Researcher: The target is RsfS, a bacterial ribosomal silencing factor, and the binder is a nanobody, numbered sequentially rather than by an antibody scheme.

Target: MSSIAGAEPARPRRTVPATTDTHATALAAAREALKKKAADVVVLDLRALTGVCDYFIIATGRTDTQVRAIADQVEEGMKEQGQRVWHVEGHRSGRWVLLDFVDIVVHVFDPDARDLYQLEKLWRDAGREEIADD

Starting binder: QVQLQESGGGLVQAGGSLRLSCAASGSLSSNNMRDWDRQAPGKQRELVATIIARRFTKYADSVKGRFTISRDNAKNTVYLQMNSLKPEDTAVYYCNALDVDDDGDLGDYWGQGTQVTVSS

Folding the sequences together gives this model.
């Protein structure tokens, strides 16, 4: 996967092998976020609502530095588990970092950005699972 | 410093179609979400459609299956394709962009609105 100046590659077609459990993948991403002390980590089940992806994972960092650190940990930890990110948006600003793994999408917000856009309210009809740190 | 301008509104018969455009002037640097809202006379502004990044869309129940939001980041433009229009779709339609400026401040930008009128 490589980019030519300013162009984005075509999004990979969704393929769900018979042995892939995307809920387990979503939980793995949530646990990676918790390694950098993400707050208010939730998993939204979108499978009944859209065919575009299976889960959103939403997490909060207190500062732009922590938001970027959480996003970096999720990307690196998921890569170590064989899940390469397809597209990243918002990393430089650290206010809303979006990590698109095709079947799951991780959203890392600072508190003000999370409160402003309230994706959980937008997707209130999704199944919701809060992920607590041990 | 970012200005949004809607266009494409007008008068249309019920069952007809319109395509709204929202062009941004200036540079949008960290903009993950664009919205279309509408406000009918005497009513509260309501969210019509949202697009996150380039592919994660959500619609108000009243417009599902009839309206489609899309974006072209190279042109700094968001579209709302409105099909099968009903008189209850009559409203001023506003576009919105959230952007982070050079100082790291969250910018919440709105256009001036474009009137859509659907006659029965």
């Amino acid at each position: 996967m490589s980019s030519i100046a300013g162009a984005e590659p075509a999004r990979p077609r969704r393929t769900v092998p018979a042995t892939t459990d995307t809920h387990a993948t979503a939980l793995a991403a949530a646990r990676e976020a918790l390694k950098k002390k993400a707050a208010d980590v939730v998993v939204l089940d979108l499978r009944a609502l859209t065919g575009v992806c299976d889960y959103f994972i939403i997490a909060t960092g207190r500062t732009d530095t922590q938001v970027r650190a959480i996003a970096d940990q999720v990307e690196e930890g998921m890569k170590e588990q064989g899940q390469r990110v397809w597209h990243v948006e918002g990393h430089r600003s650290g206010r809303w970092v979006l990590l698109d793994f095709v079947d799951i999408v991780v959203h890392v917000f600072d508190p003000d950005a999370r409160d402003l856009y309230q994706l959980e309210k937008l997707w209130r009809d999704a199944g919701r699972e809060e992920i607590a740190d041990d | 410093q970012v200005q949004l301008q809607e266009s494409g509104g007008g008068l249309v018969q019920a069952g007809g179609s319109l395509r709204l455009s929202c062009a941004a002037s200036g540079s949008l640097s960290s903009n993950n979400m664009r919205d279309w809202d509408r406000q009918a006379p005497g009513k509260q502004r309501e969210l019509v459609a949202t697009i996150i990044a380039r592919r994660f869309t959500k619609y108000a129940d009243s417009v599902k299956g009839r309206f489609t939001i899309s974006r072209d980041n190279a042109k700094n433009t968001v579209y709302l394709q409105m099909n099968s229009l009903k008189p209850e779709d009559t409203a001023v339609y506003y576009c919105n962009a959230l952007d982070v400026d050079d100082d790291g401040d969250l910018g919440d930008y709105w256009g001036q609105g474009t009137q859509v009128t659907v006659s029965s």

Where does the nanobody sit?

Modeller: Across a strand face that includes the target's Glu89 and Trp96, its neighbouring loops, and a helical stretch around Leu116, Tyr117 and Leu122. Every structure and binding outcome here comes from computer prediction, not measurement.

Researcher: How does Asn32→Arg, in CDR1, change affinity?

Modeller: It probably leaves it unchanged. Arginine keeps asparagine's packing and hydrogen bond with the target's Trp96 and adds a salt bridge to Glu89. However, the binder's Arg54 loses its bridge to the target's Glu8, so the changes may cancel. Asn32 stays.

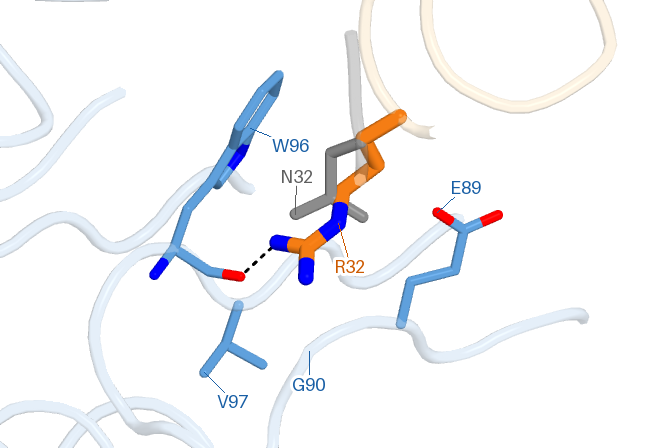
Asn32→Arg near the target's Glu89 and Trp96, with the old side chain gray, the new one orange and target residues blue. Throughout, dashed lines are the polar contacts of just the one model drawn; the description keeps to bonds found in a majority of the models.

Researcher: With Ala53→Phe in CDR2, would the binder hold on more firmly?

Modeller: No, the prediction is about as firmly as before. Alanine hardly reaches the target, while the ring rests against its His87 and Glu89. The binder's Asn32 slips off the target's Trp96, though, perhaps offsetting that gain. Ala53 stays.

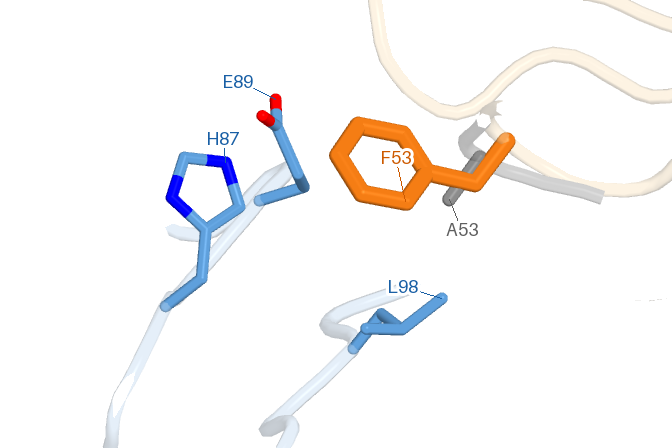
Ala53→Phe with the target's His87, Glu89 and Leu98.

Researcher: Does Val100→Thr, in CDR3, give the target a stronger partner?

Modeller: Yes, a stronger one is predicted. Valine lies against the target's Ser93 and Arg95. Threonine keeps the Arg95 contact and hydrogen-bonds to the target's Tyr117 through both backbone and side chain. It is about valine's size, so the added hydroxyl plausibly explains the gain, along with new bonds from the binder's Asn31 to the target's Glu89 and Trp96. This becomes the running best.

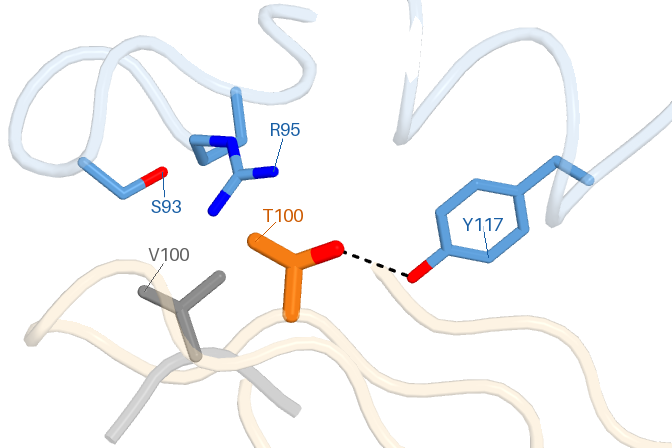
Val100→Thr with the target's Ser93, Arg95 and Tyr117.

Researcher: Tag the Phe56→Val variant, in CDR2: better, worse or tie.

Modeller: Worse, as modelled. The binder's phenylalanine nestles among the target's Val52, Cys53, Phe56 and Val105, whereas valine reaches only the target's Phe56. The smaller side chain probably leaves this hydrophobic pocket underfilled, so the ring stays.

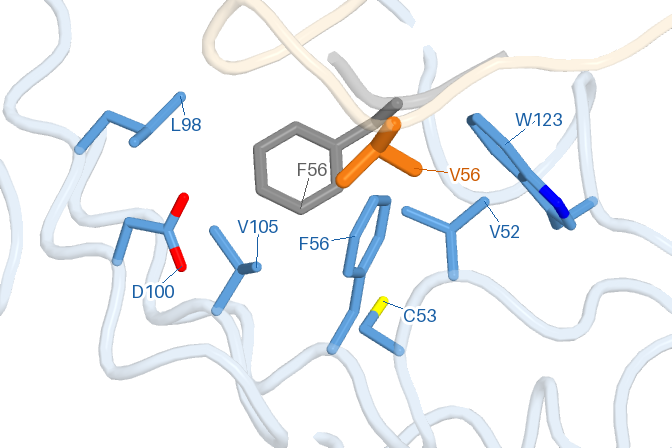
Phe56→Val with the target's Val52, Cys53, Phe56 and Val105.

Researcher: What does Gly107→Phe, in CDR3, do to affinity?

Modeller: It probably lowers it sharply. Both residues only graze the target's Leu116, and although the binder's Asn31 loses a hydrogen bond to the target's Glu89, the contacts don't explain so large a drop. The loop may need glycine's flexibility or small size. Gly107 stays.

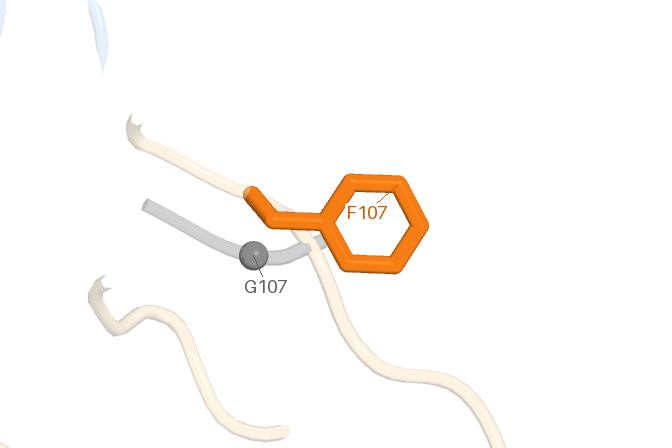
Gly107→Phe, with no target residue close enough to be drawn.

Researcher: Would its neighbour, Leu106→Ile, make for a firmer hold?

Modeller: No, a less firm one is expected. Leucine fits against the target's Arg95, Asp112, Ala113 and Leu116, but isoleucine retains only Leu116. The binder's Thr100 also loses its side-chain bond to the target's Tyr117. The two residues are equally large and hydrophobic, so branching closer to the backbone seems to spoil the fit. The mutation is dropped.

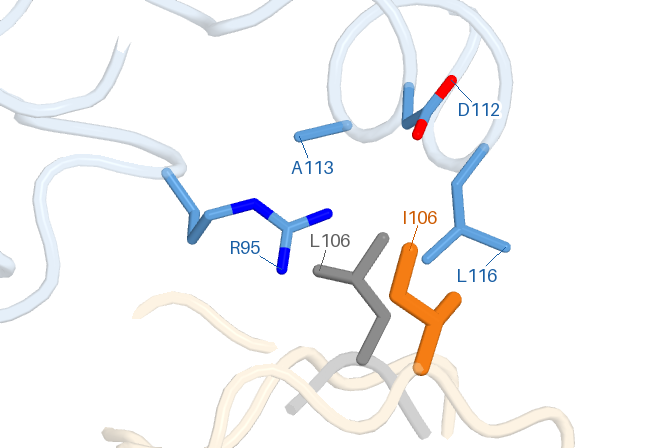
Leu106→Ile with the target's Arg95, Asp112, Ala113 and Leu116.

Researcher: Is Leu106→Ala a stronger partner than the running best?

Modeller: No, it is predicted to be far weaker. Alanine keeps none of leucine's contacts reliably, the nanobody shifts on the target, and the binder's Asn31 lets go of the target's Glu89 and Trp96. Taken with isoleucine, this suggests that Leu106 anchors CDR3 through both reach and shape. It stays.

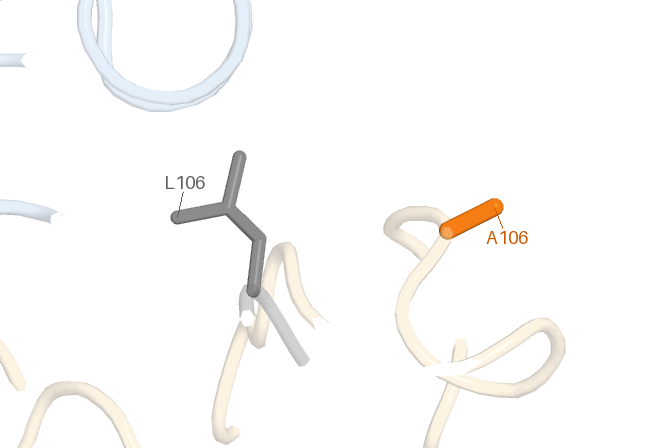
Leu106→Ala, with the old binder laid onto the new pose and no target residue close enough to be drawn.

Researcher: Better, worse or tie for Asn31→Leu, in CDR1?

Modeller: Better, by prediction. Asparagine touches and hydrogen-bonds to the target's Glu89 and Trp96. Leucine gives up those bonds but still lies against both residues and extends to the target's Leu98. Covering this largely hydrophobic patch is apparently worth more than the polar contacts. Leu31 joins Thr100 in the running best.

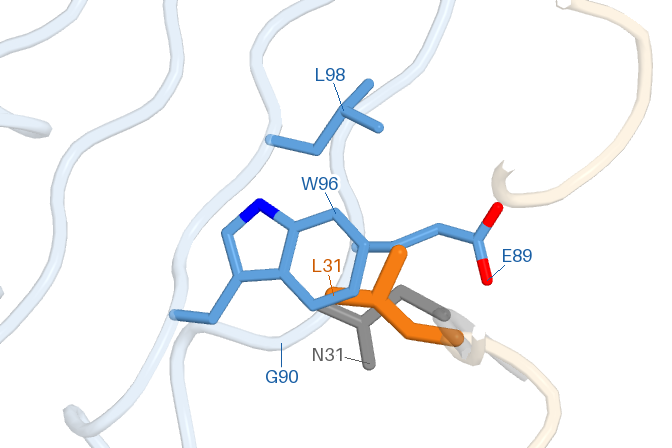
Asn31→Leu with the target's Glu89, Trp96 and Leu98.

Researcher: How does Met33→Arg, also in CDR1, change affinity?

Modeller: It probably raises it. Methionine touches only the target's Tyr117. Arginine keeps that contact, reaches Leu122 and hydrogen-bonds to the Tyr117 backbone, a likely benefit of a long carbon chain ending in hydrogen-bond donors. The binder's Ile52 also gains contact with the target's Trp123, and its Lys58 pairs with the target's Asp125. Arg33 is carried forward.

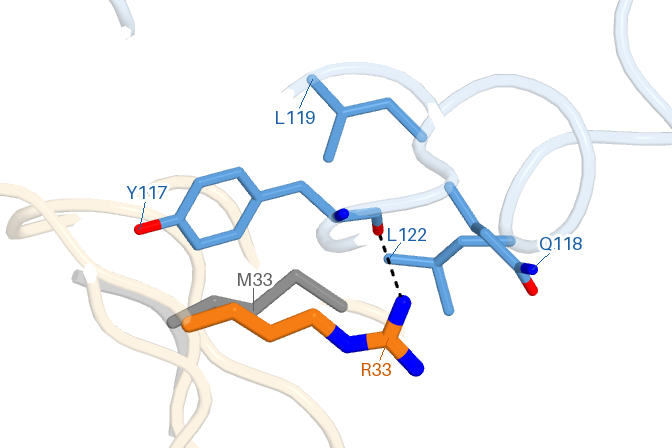
Met33→Arg with the target's Tyr117, Gln118, Leu119 and Leu122.

Researcher: Would Arg54→His, in CDR2, hold the target more firmly?

Modeller: No, about as firmly, according to the prediction. Arginine's salt bridge to the target's Glu8 disappears, and histidine merely brushes the surface. The binder's Arg55 picks up a bridge to the target's Asp100, so either that compensates or the original pair contributes little. Arg54 stays.

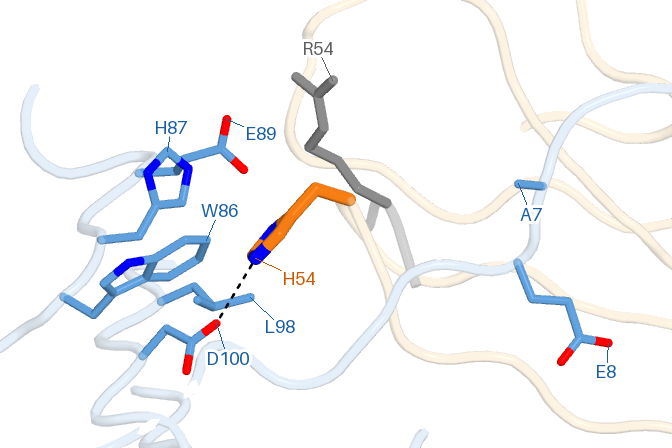
Arg54→His with the target's Glu8, His87, Glu89 and Asp100.

Researcher: Does Arg33→Val give the target a stronger partner?

Modeller: No, a weaker one in the model. Valine touches the target's Trp96 and Tyr117, but loses Leu122 and cannot supply arginine's backbone bond. The neighbouring contacts with the target's Trp123 and Asp125 go too. A short hydrophobic group seems a poor substitute, and Arg33 stays.

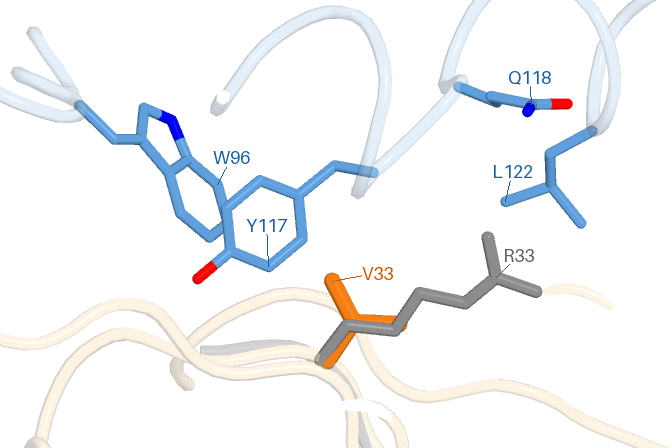
Arg33→Val with the target's Trp96, Tyr117 and Leu122.

Researcher: Tag Ser30→Asn, in CDR1: better, worse or tie.

Modeller: A predicted tie. Both small polar residues just skim the target's Glu89, so there is probably little to gain or lose at this edge. Ser30 stays.

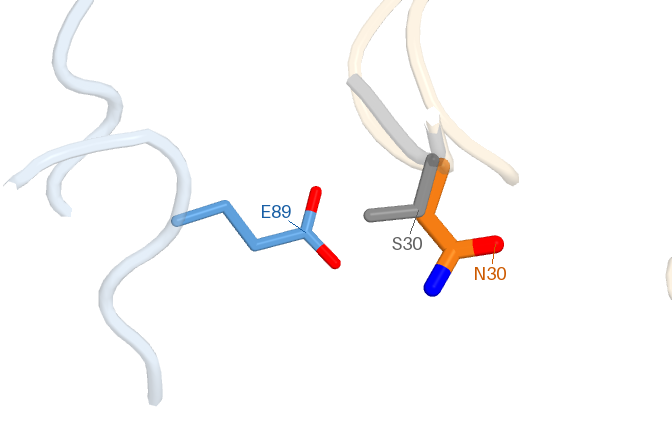
Ser30→Asn with the target's Glu89.

Researcher: What happens to affinity with Arg33→Asp?

Modeller: It probably falls steeply. Like valine, aspartate sits against the target's Trp96 and Tyr117 without arginine's backbone bond or Leu122 contact. The larger penalty may come from burying a negative charge beside aromatic rings and a backbone carbonyl, where a donor fits better. Arg33 stays.

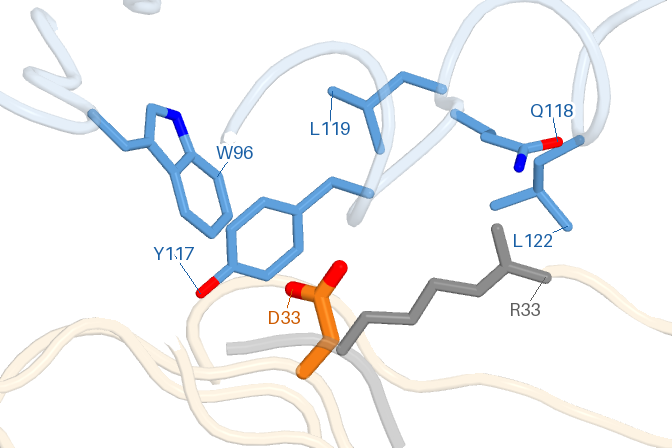
Arg33→Asp with the target's Trp96, Tyr117 and Leu122.

Researcher: With Gly104→Lys in CDR3, would the hold be firmer?

Modeller: No, the modelled hold is about the same. Glycine's backbone hydrogen-bonds to the target's Arg95, whereas lysine scarcely touches it. The binder's Asp102 gains a contact with the target's Ser93. Neither the lost bond nor the added charge appears to matter much, and Gly104 stays.

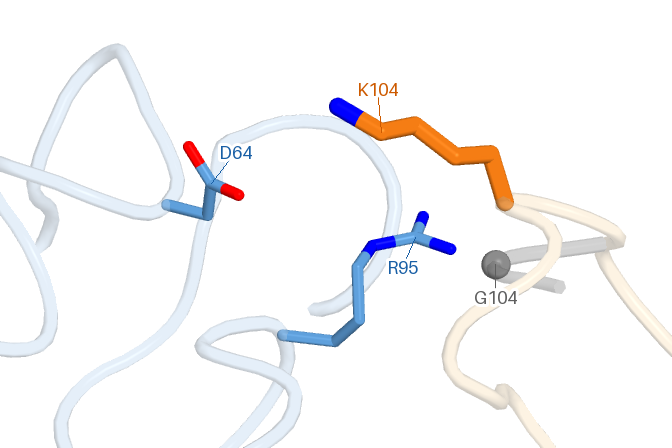
Gly104→Lys with the target's Asp64 and Arg95.

Researcher: Does Arg55→His, in CDR2, make a stronger partner?

Modeller: No, an equivalent one is expected. Arginine touches the target's Val52 and bridges to Glu8, but also lies against the like-charged Arg11. Histidine keeps only the Arg11 contact, so it may shed an attraction and a repulsion together. Arg55 stays.

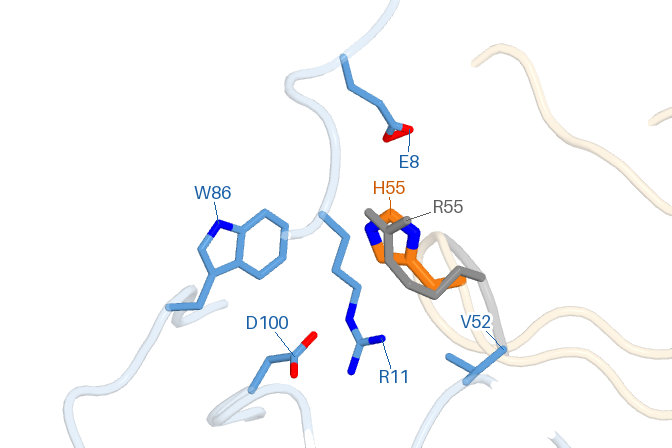
Arg55→His with the target's Glu8, Arg11 and Val52.

Researcher: And the tag for Leu31→Ile?

Modeller: A computed tie. Isoleucine covers the same target residues as leucine: Glu89, Trp96 and Leu98. Unlike the binder's position 106, this one seems to want hydrophobic bulk without being particular about branching. Leu31 stays.

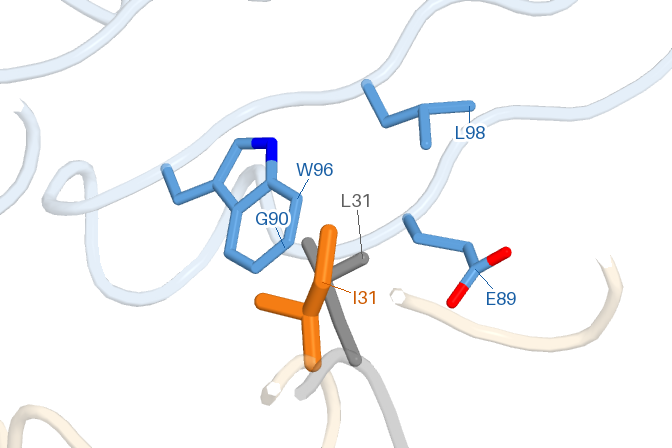
Leu31→Ile with the target's Glu89, Trp96 and Leu98.

Researcher: How does Gly104→Asp change affinity?

Modeller: It probably leaves it unchanged. Aspartate loses glycine's backbone bond and forms no salt bridge with the target's Arg95, which it hardly contacts. Since opposite charges fare alike here, the side chain likely faces solvent. Gly104 stays.

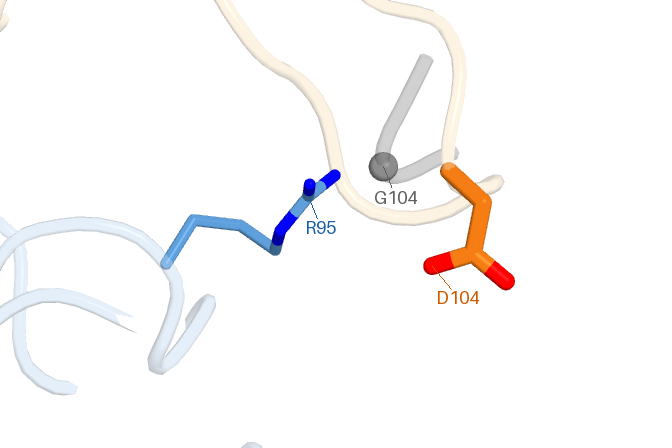
Gly104→Asp with the target's Arg95.

Researcher: Would Arg55→Thr hold the target more firmly?

Modeller: No, the prediction is again about as firmly. Threonine gives up arginine's contacts with the target's Glu8 and Arg11 and only brushes Val52. As with histidine, the binder's Phe56 gains contact with the target's Arg11. Position 55 seems to add little overall, and the running best is unchanged.

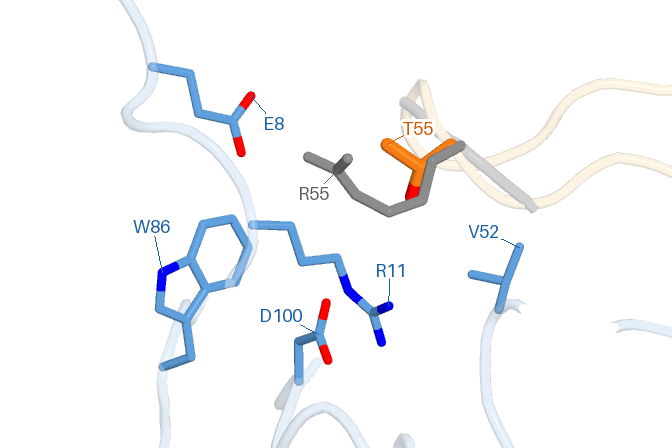
Arg55→Thr with the target's Glu8, Arg11 and Val52.

Researcher: Which design comes out best overall?

Modeller: The one carrying Asn31→Leu + Met33→Arg + Val100→Thr. It is predicted to bind far better than the start, with a confidently modelled interface.

Final binder: QVQLQESGGGLVQAGGSLRLSCAASGSLSSLNRRDWDRQAPGKQRELVATIIARRFTKYADSVKGRFTISRDNAKNTVYLQMNSLKPEDTAVYYCNALDTDDDGDLGDYWGQGTQVTVSS

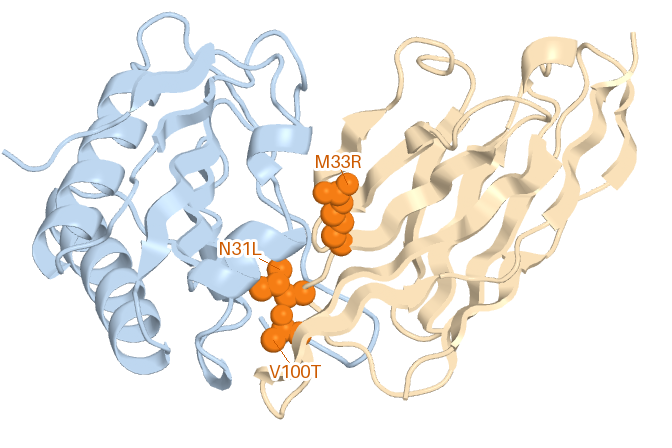
The final complex, with the target pale blue, the binder pale orange and the Asn31→Leu, Met33→Arg and Val100→Thr side chains as orange spheres.

Researcher: What does this target want from a binder?

Modeller: The predictions favor well-fitted hydrophobic side chains at three binder positions. Position 31 takes leucine or isoleucine over the target's Trp96 and Leu98. Position 56 prefers phenylalanine in the pocket formed by the target's Val52, Cys53, Phe56 and Val105. Position 106 prefers leucine against the target's Arg95 and Leu116.

They also favor hydrogen bonds to the target's Tyr117, from a long arginine at binder position 33 and a threonine at 100. The binder's Ile52, Lys58 and Leu98 contact the same helical stretch, though no variant tests them.

The changes to avoid are shrinking the binder's Phe56 or Leu106, swapping Leu106 for isoleucine, putting a short or acidic residue at 33, and replacing Gly107 with a bulky ring. The mutations tried at binder positions 30, 32, 53, 54, 55 and 104 make little predicted difference, even when salt bridges come or go, so the predictions favor filling the hydrophobic patches and bonding to the target's Tyr117 over adding charge at the rim.